How does a small helical protein hold on to a surface that mixes oily side chains, exposed backbone and charged loops? Each calls for different chemistry, and this site on a 2-keto-4-pentenoate hydratase from Pseudonocardiaceae has all three. All structures and binding outcomes here are computed, with no experiment behind them.

The target: MTHVAEKTTPRGYRLSAPGGPVVAVHSDALVTSPVPLAAVSAARLRPSVAVLLGRELAAGAPPGAVERAIGAAFVAVEVSDPDGGPARFVLGERAVELPLGGPLTLWQTGTDAEVTQPESFGDLVTRVGAAAGEAGGLPPGAIVLVGPIRPGAGLPARPGTVQLWGPGFATVIVAITSGEEAGA

The starting 72-residue minibinder: MKKLTFTELNFYVGDKVMPTSEEAKKMSKAELEERKKYAEKFVEKHGKHLPEEFREILLKIVRDNFSDYMAQ

Structure prediction before any mutation:
């Protein structure tokens, strides 16, 4: 029962929209490139910011305590189905400084297809605090995935390469592949 | 054991290696110091394939939280 125990003690949390629900995210949702798509996929790609807590964050913590609890941050690409299937996230390979200096842009390489989403440090701090409240506190090492301020349809997920770029961080490159891996 | 990604190692350390705050309250300072050394060695051993920046993030988490535990 070793891998079932990890699902009863979540360390990741997803915040898709301001005021929306906090959803537990387990380690198998944090994936690496390449990301395979099911043969029939309605998945969308959206920018996200991953906050790793360096300290325990109590339920009801004031904004200053939330800021001090941030141990590291990463930009991320969210891969999710609008019909409510489980989300997957690819984190950037380098920590980033918060606040970011501008919006995040996700671009399908070699095409005109892109989405740009604003970021707000105040919104991020507020939503991380709300996640701690809903979870009854967050342990050190927890990862909180904060979606865009104005969630939209996102970029349709298609086989190929996407790039997440913006000020303050190194471009994140994610390969999207068709179909699931053989032998699954 | 396979080489863990940063997030896999982070979750494992937090879940299986670090004590909870409640567990730490029941430990002596000597027990906490021994557990801290174990946790640091665990991160060094299982994180040596990771970029230095990531390993240092995990080590800082371990050290800061044990410092807090020892102060209570």
């Amino acid at each position: 029962m070793t891998h079932v125990a990890e699902k009863t003690t979540p360390r990741g949390y997803r915040l898709s929209a301001p005021g929306g629900p906090v959803v537990a995210v387990h380690s198998d949702a944090l994936v690496t490139s390449p990301v395979p798509l099911a043969a029939v996929s309605a998945a969308r790609l959206r920018p996200s910011v991953a906050v790793l807590l360096g300290r325990e964050l109590a339920a009801g913590a004031p904004p200053g305590a939330v800021e001090r609890a941030i141990g590291a941050a990463f930009v991320a690409v969210e891969v999710s189905d609008p019909d409510g299937g489980p989300a997957r996230f690819v984190l950037g390979e380098r920590a980033v400084e918060l606040p970011l200096g501008g919006p995040l842009t996700l671009w399908q390489t070699g095409t005109d297809a892109e989405v740009t989403q604003p970021e707000s440090f105040g919104d991020l701090v507020t939503r991380v605090g709300a996640a701690a409240g809903e979870a009854g506190g967050l342990p050190p090492g927890a990862i909180v995935l904060v979606g865009p301020i104005r969630p939209g349809a996102g970029l349709p997920a298609r086989p190929g390469t996407v790039q997440l770029w913006g000020p303050g961080f190194a471009t994140v490159i994610v390969a999207i592949t068709s179909g699931e891996e053989a032998g699954a | 054991m396979k080489k863990l990604t940063f997030t896999e190692l982070n979750f494992y350390v937090g879940d299986k290696v670090m004590p909870t705050s409640e567990e730490a309250k029941k430990m002596s300072k000597a027990e906490l110091e021994e557990r801290k050394k174990y946790a640091e060695k665990f991160v060094e051993k299982h994180g040596k394939h990771l970029p230095e920046e990531f390993r240092e993030i995990l080590l800082k988490i371990v050290r800061d939280n044990f410092s807090d535990y020892m102060a209570q």

The binder meets the target mainly through helices 1 and 4. Each variant is built from, and compared with, the best design so far, called the template. Mutations are always in the binder.

Q: Phe11, in helix 1, rests against the target's Arg11, Ser27, Leu30 and Ile143. After F11M, is binding predicted to be more or less avid?

A: Less avid, it seems. Methionine keeps Arg11 and Ser27 but loses Leu30 and Ile143. A flexible chain probably covers this patch less well than a broad ring.

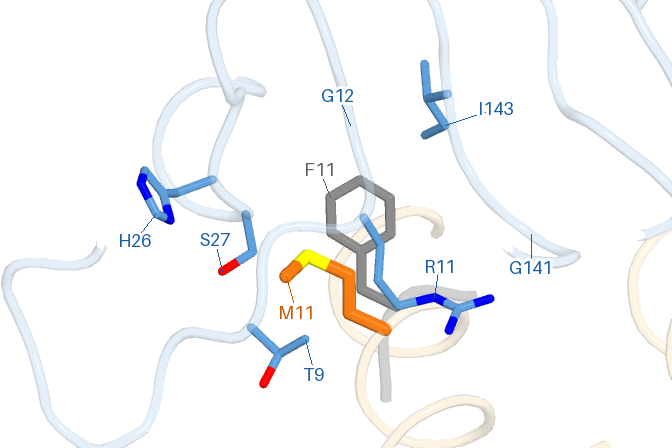
F11M near target Arg11, Ser27 and Ile143, with the old side chain gray, the new one orange and target residues blue. Only one of the repeated predictions is pictured each time, with dashes for its possible hydrogen bonds; a bond that most other predictions lack is treated as absent in the text.

Q: Phe6, also in helix 1, sits against target Leu52 and Phe74. True or false: the F6Y variant is predicted to bind less tightly.

A: True, and by a lot. No convincing bound arrangement emerges. The added hydroxyl may be crowded, or lack a partner, among these nonpolar neighbors.

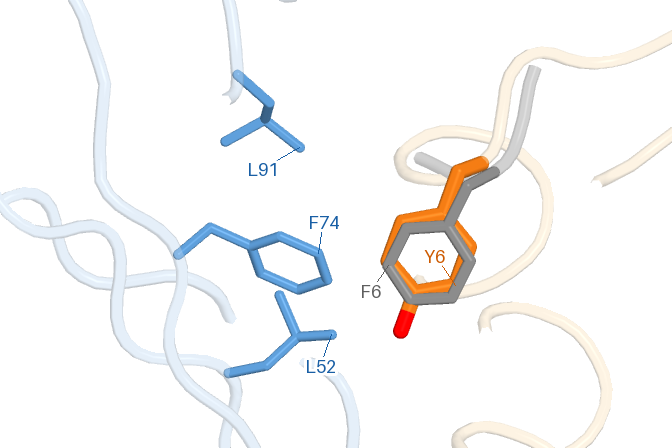
F6Y with target Leu52, Phe74 and Leu91.

Q: Asn10, in helix 1, touches target Gly141 and hydrogen-bonds to its backbone. Would you expect N10L to make a stronger or weaker binder?

A: Much weaker, by prediction, with no reliable placement on the target. Leucine is similar in size but its side chain cannot hydrogen-bond, which likely leaves that backbone unsatisfied.

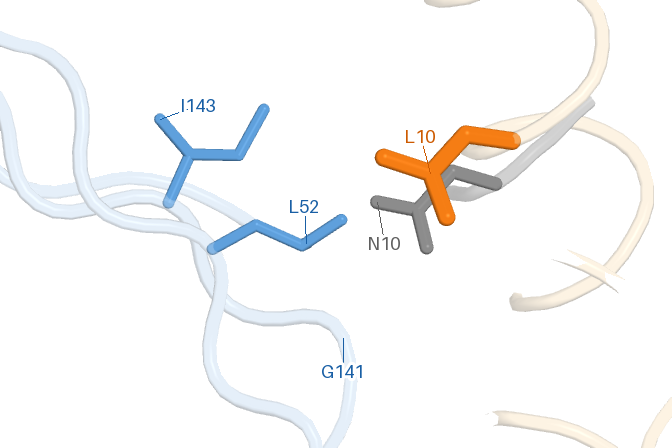
N10L with target Leu52, Gly141 and Ile143.

Q: Phe54, in helix 4, lies against target Phe74 and Glu93. After F54H, is modelled binding more or less avid?

A: Far more avid, it seems. Histidine trades that packing for a hydrogen bond to the Glu93 backbone, and binder Asp15 gains one to target Thr9. A polar ring apparently suits this loop. F54H enters the template.

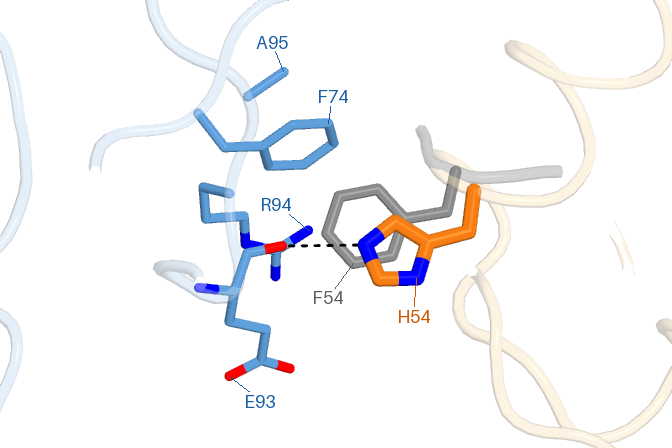
F54H with target Phe74, Glu93, Arg94 and Ala95.

Q: Glu53, in helix 4, forms a salt bridge with target Arg94 and a hydrogen bond to the Ala95 backbone. True or false: E53D loosens predicted binding.

A: True. The salt bridge survives but the hydrogen bond goes, probably because aspartate is one carbon too short to make both.

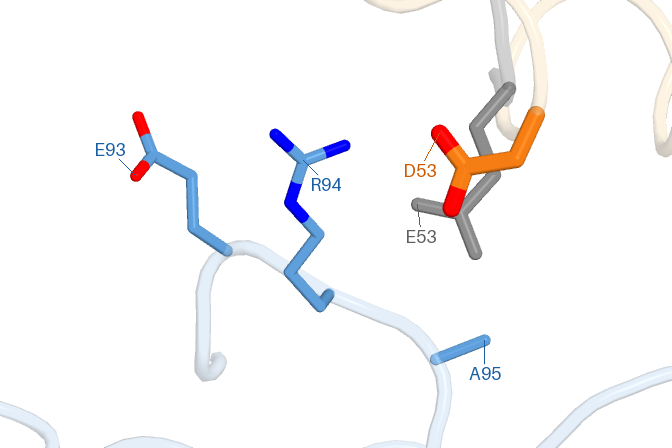
E53D with target Glu93, Arg94 and Ala95.

Q: Beside Glu53's links to target Arg94 and Ala95, Ile57 in helix 4 touches target Ala72. Should E53L with I57F give a stronger or weaker binder?

A: Far weaker in the model, which finds no trustworthy complex. Lost polar links or added bulk could be responsible, and the pair cannot tell us which.

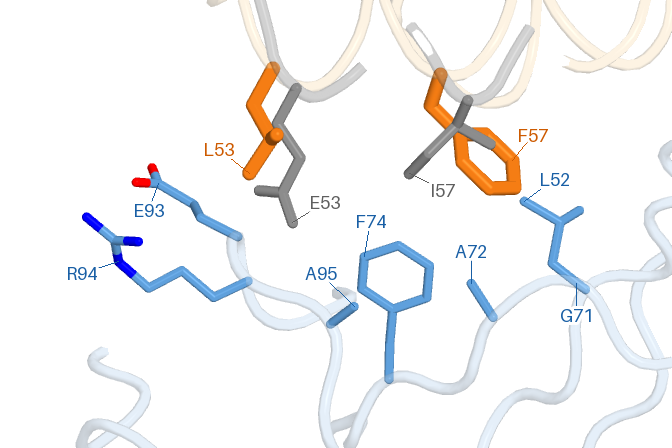
E53L and I57F with target Ala72, Phe74, Arg94 and Ala95.

Q: After I57V alone, which trims the side chain facing target Ala72, is predicted binding more or less avid?

A: Much less avid. Valine still touches Ala72, while binder His54 picks up target Phe74 and binder Asp15 loses its hydrogen bond to target Thr9. These contacts hardly explain so large a drop, though isoleucine may simply fit more snugly.

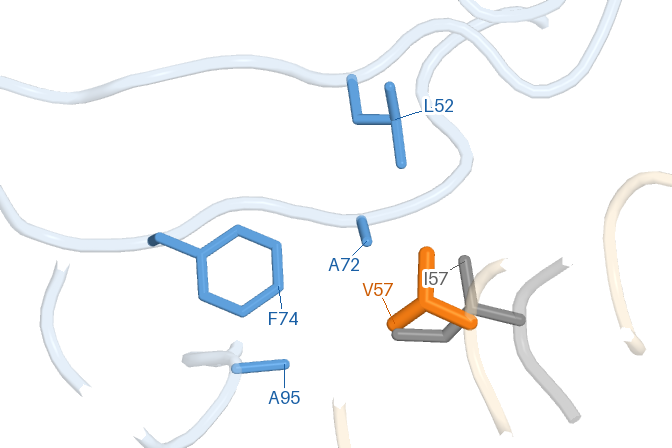
I57V with target Leu52, Ala72 and Phe74.

Q: Phe11 now touches target Gly12 as well as Arg11, Ser27, Leu30 and Ile143. True or false: the F11P variant is expected to bind less tightly.

A: True, far less tightly. Proline makes no lasting contact, the binder shifts, and its Gly14 and Asp15 lose hydrogen bonds to target Arg11 and Thr9. Besides removing the aromatic ring, proline probably distorts helix 1.

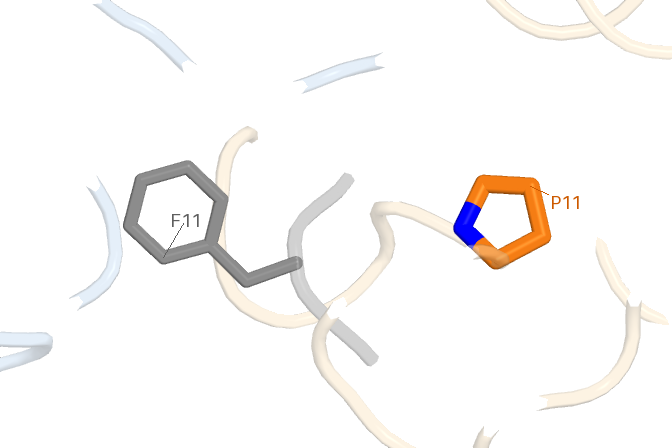
F11P, with the template overlaid on the variant's pose and no target residues drawn.

Q: Asp68, in helix 4, pairs with target Arg55. Would you call D68W stronger or weaker?

A: Much weaker, computationally, with no dependable docking. Tryptophan cannot form the salt bridge, and its bulk may add to the cost.

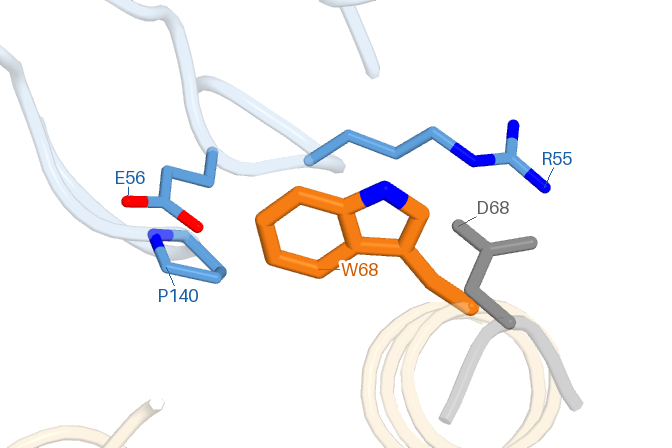
D68W, overlaid on the template's pose, with target Arg55, Glu56 and Pro140.

Q: In helix 4, Ile61 touches target Leu52, while Asn65 touches target Pro140 and hydrogen-bonds to the Gly54 backbone. After I61F and N65S, is modelled binding more or less avid?

A: Far less avid. Phe61 leaves Leu52 for target Pro140 and Gly141, and Ser65 keeps only Pro140. Binder Arg35 also ends up near the like-charged target Lys7. Neither mutation can be blamed alone.

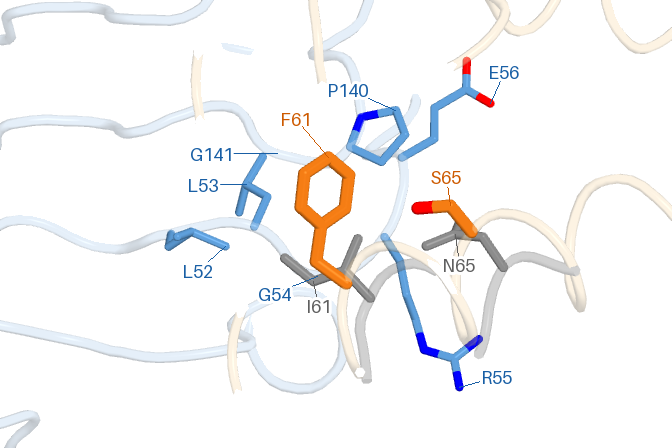
I61F and N65S with target Leu52, Gly54, Pro140 and Gly141.

Q: Asp15, in helix 1, touches target Thr8, hydrogen-bonds to Thr9 and forms a salt bridge with Arg11. True or false: D15Y weakens predicted binding.

A: True, sharply. Tyrosine meets target Pro139 instead, and binder Gly14 loses its backbone hydrogen bond to target Arg11. One packing contact seems a poor exchange for a polar network.

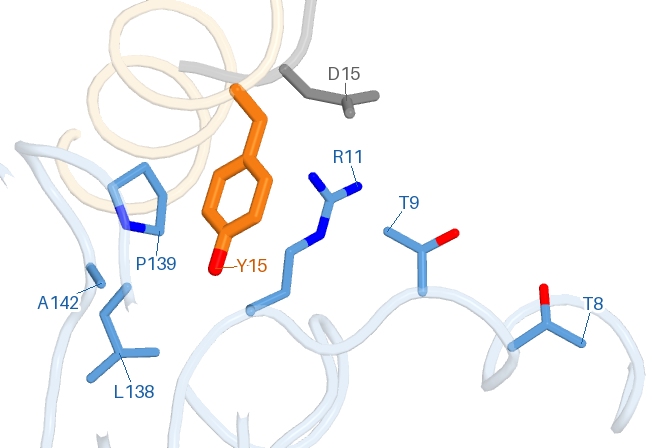
D15Y with target Thr8, Thr9, Arg11 and Pro139.

Q: Glu8, in helix 1, grazes target Ser27, and Pro51, in a loop, grazes target Glu93. Should E8D with P51L be stronger or weaker?

A: Weaker, the model says. Leu51 settles against Glu93 and Asp8 brushes target Arg11, but the binder shifts, and its Phe11 loses target Ser27, Leu30 and Ile143. That loss plausibly outweighs any gain.

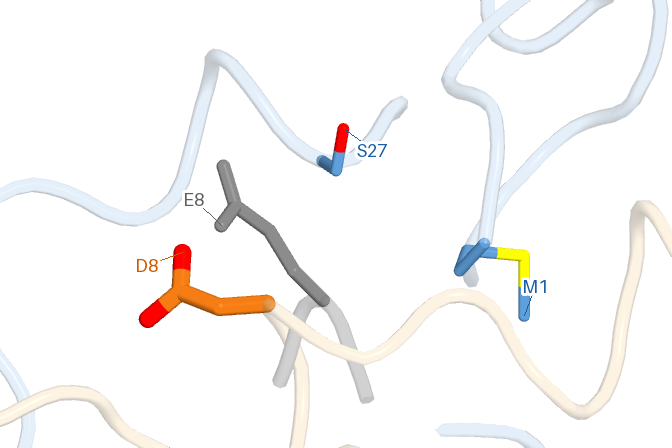
E8D with target Met1 and Ser27.

Q: Leu4, in a loop, has no consistent target contact, and Pro51 only skims target Glu93. After L4M and P51L, is predicted binding more or less avid?

A: More avid, it seems. Leu51 lies against target Glu93 and Arg94, while Met4 makes no regular contact. The added packing is the likelier cause, though P51L is never tested alone. Binder Asp15 loses its hydrogen bond to target Thr9, so that bond looks dispensable. Both mutations join the template.

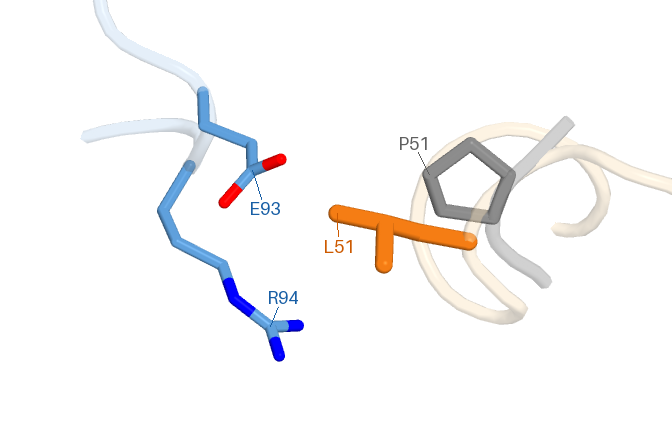
P51L with target Glu93 and Arg94.

Q: In this template, Glu53 rests on target Arg94 and Ala95, keeping its salt bridge and backbone hydrogen bond. True or false: E53D is predicted to bind less tightly here.

A: True. Only its salt bridge remains, and binder Leu51 loses target Arg94. Again, reach seems to matter as well as charge.

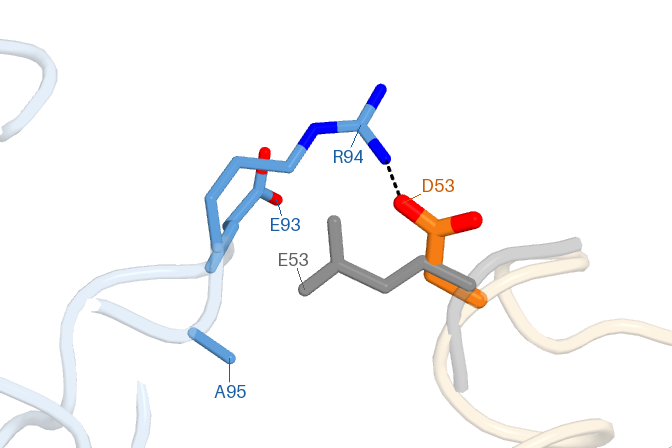
E53D in the updated template, with target Glu93, Arg94 and Ala95.

Q: Phe6 touches target Leu52 and Phe74, and Lys16, further along helix 1, pairs with target Glu6. Would you expect F6I with K16E to be stronger or weaker?

A: Much weaker, by prediction. Ile6 keeps only Phe74, Glu16 finds no steady partner, and the binder shifts, pulling its Phe11 off target Leu30 and Ile143. Reduced packing and reversed charge could both contribute.

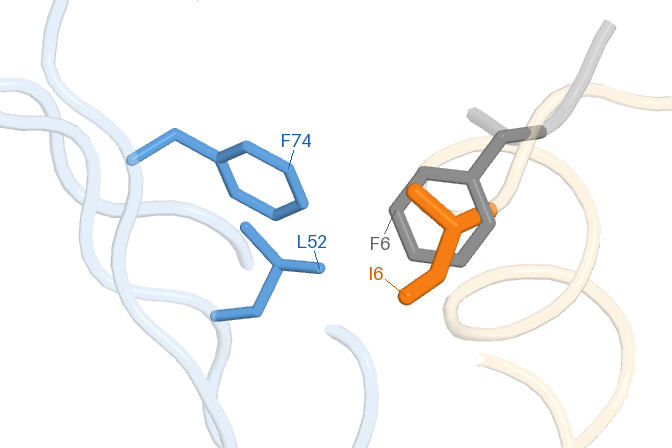
F6I with target Leu52 and Phe74.

Q: Phe11 spans target Arg11, Ser27, Leu30 and Ile143, and Ile61 touches target Leu52 and Gly54. After F11A and I61F, is computed binding more or less avid?

A: Far less avid. Ala11 reaches only Arg11, while Phe61 again trades Leu52 for target Pro140 and Gly141. Both give up nonpolar partners, so the cost may be shared.

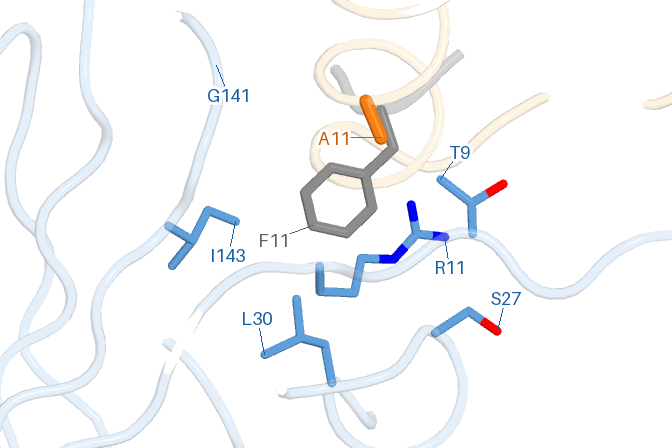
F11A with target Arg11, Ser27, Leu30 and Ile143.

Q: Asn65 touches target Pro140 and hydrogen-bonds to the Gly54 backbone. True or false: the N65T variant is predicted to bind less tightly.

A: False; the prediction is tighter binding. Threonine keeps Pro140 without the hydrogen bond, while binder Ile61 loses target Gly54 and binder Asp64 loses its salt bridge to target Arg55. The contacts do not explain the gain. N65T is carried forward.

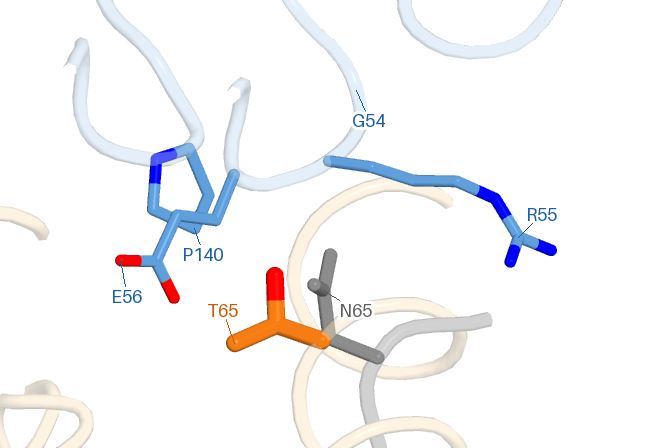
N65T with target Gly54, Arg55 and Pro140.

Q: Glu53 still pairs with target Arg94 and hydrogen-bonds to the Ala95 backbone. Would you call E53R stronger or weaker?

A: Weaker, as modelled. Arginine touches Arg94 but loses both polar links and puts two positive charges together, a likely penalty. Binder Phe6 also loses target Leu52.

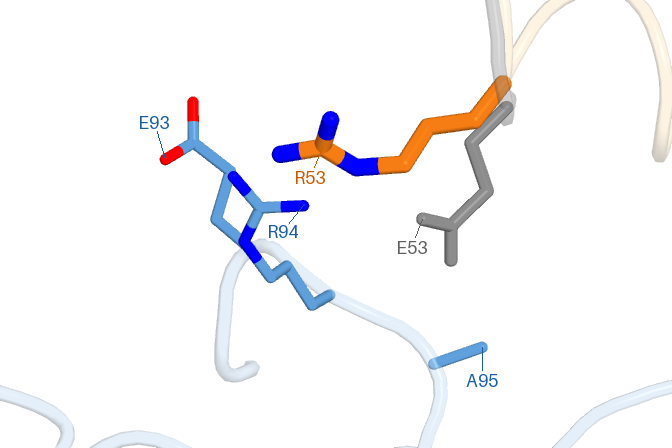
E53R with target Glu93, Arg94 and Ala95.

The best design carries L4M, P51L, F54H and N65T. It has a confidently modelled interface and is predicted to bind far better than the start.

Its sequence: MKKMTFTELNFYVGDKVMPTSEEAKKMSKAELEERKKYAEKFVEKHGKHLLEEHREILLKIVRDTFSDYMAQ

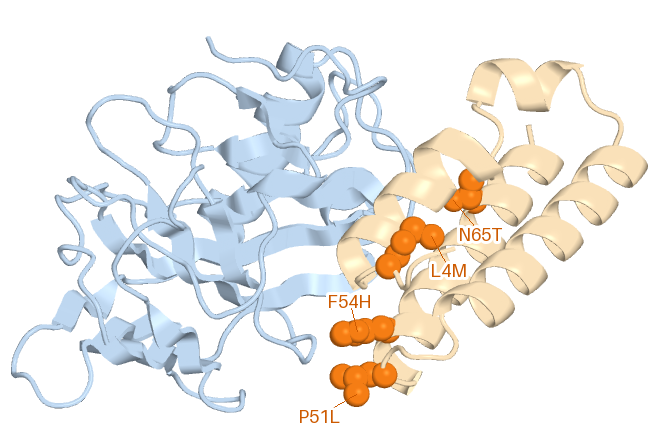
The final complex, with the target pale blue, the binder pale orange and side chains that differ from the start as orange spheres.

So what do the predictions favor? On helix 1, they favor phenylalanine at binder position 6, against target Leu52 and Phe74, and at 11, across target Arg11, Ser27, Leu30 and Ile143. On helix 4, they favor isoleucine at 57, against target Ala72, and probably at 61, against target Leu52.

Exposed target backbone appears to want polar partners: binder Asn10 for Gly141, and binder His54 for Glu93. The target's arginines are best met by acids, with binder Asp15 at Arg11, Asp68 at Arg55, and Glu53 at Arg94, where it also reaches the Ala95 backbone. Threonine at binder position 65 is preferred beside target Pro140, and leucine at 51 may add useful packing.

The predictions argue against replacing either phenylalanine, shortening Ile57 or Glu53, facing target Arg94 with a positive charge, or swapping Asn10, Asp15 or Asp68 for bulky, largely nonpolar side chains.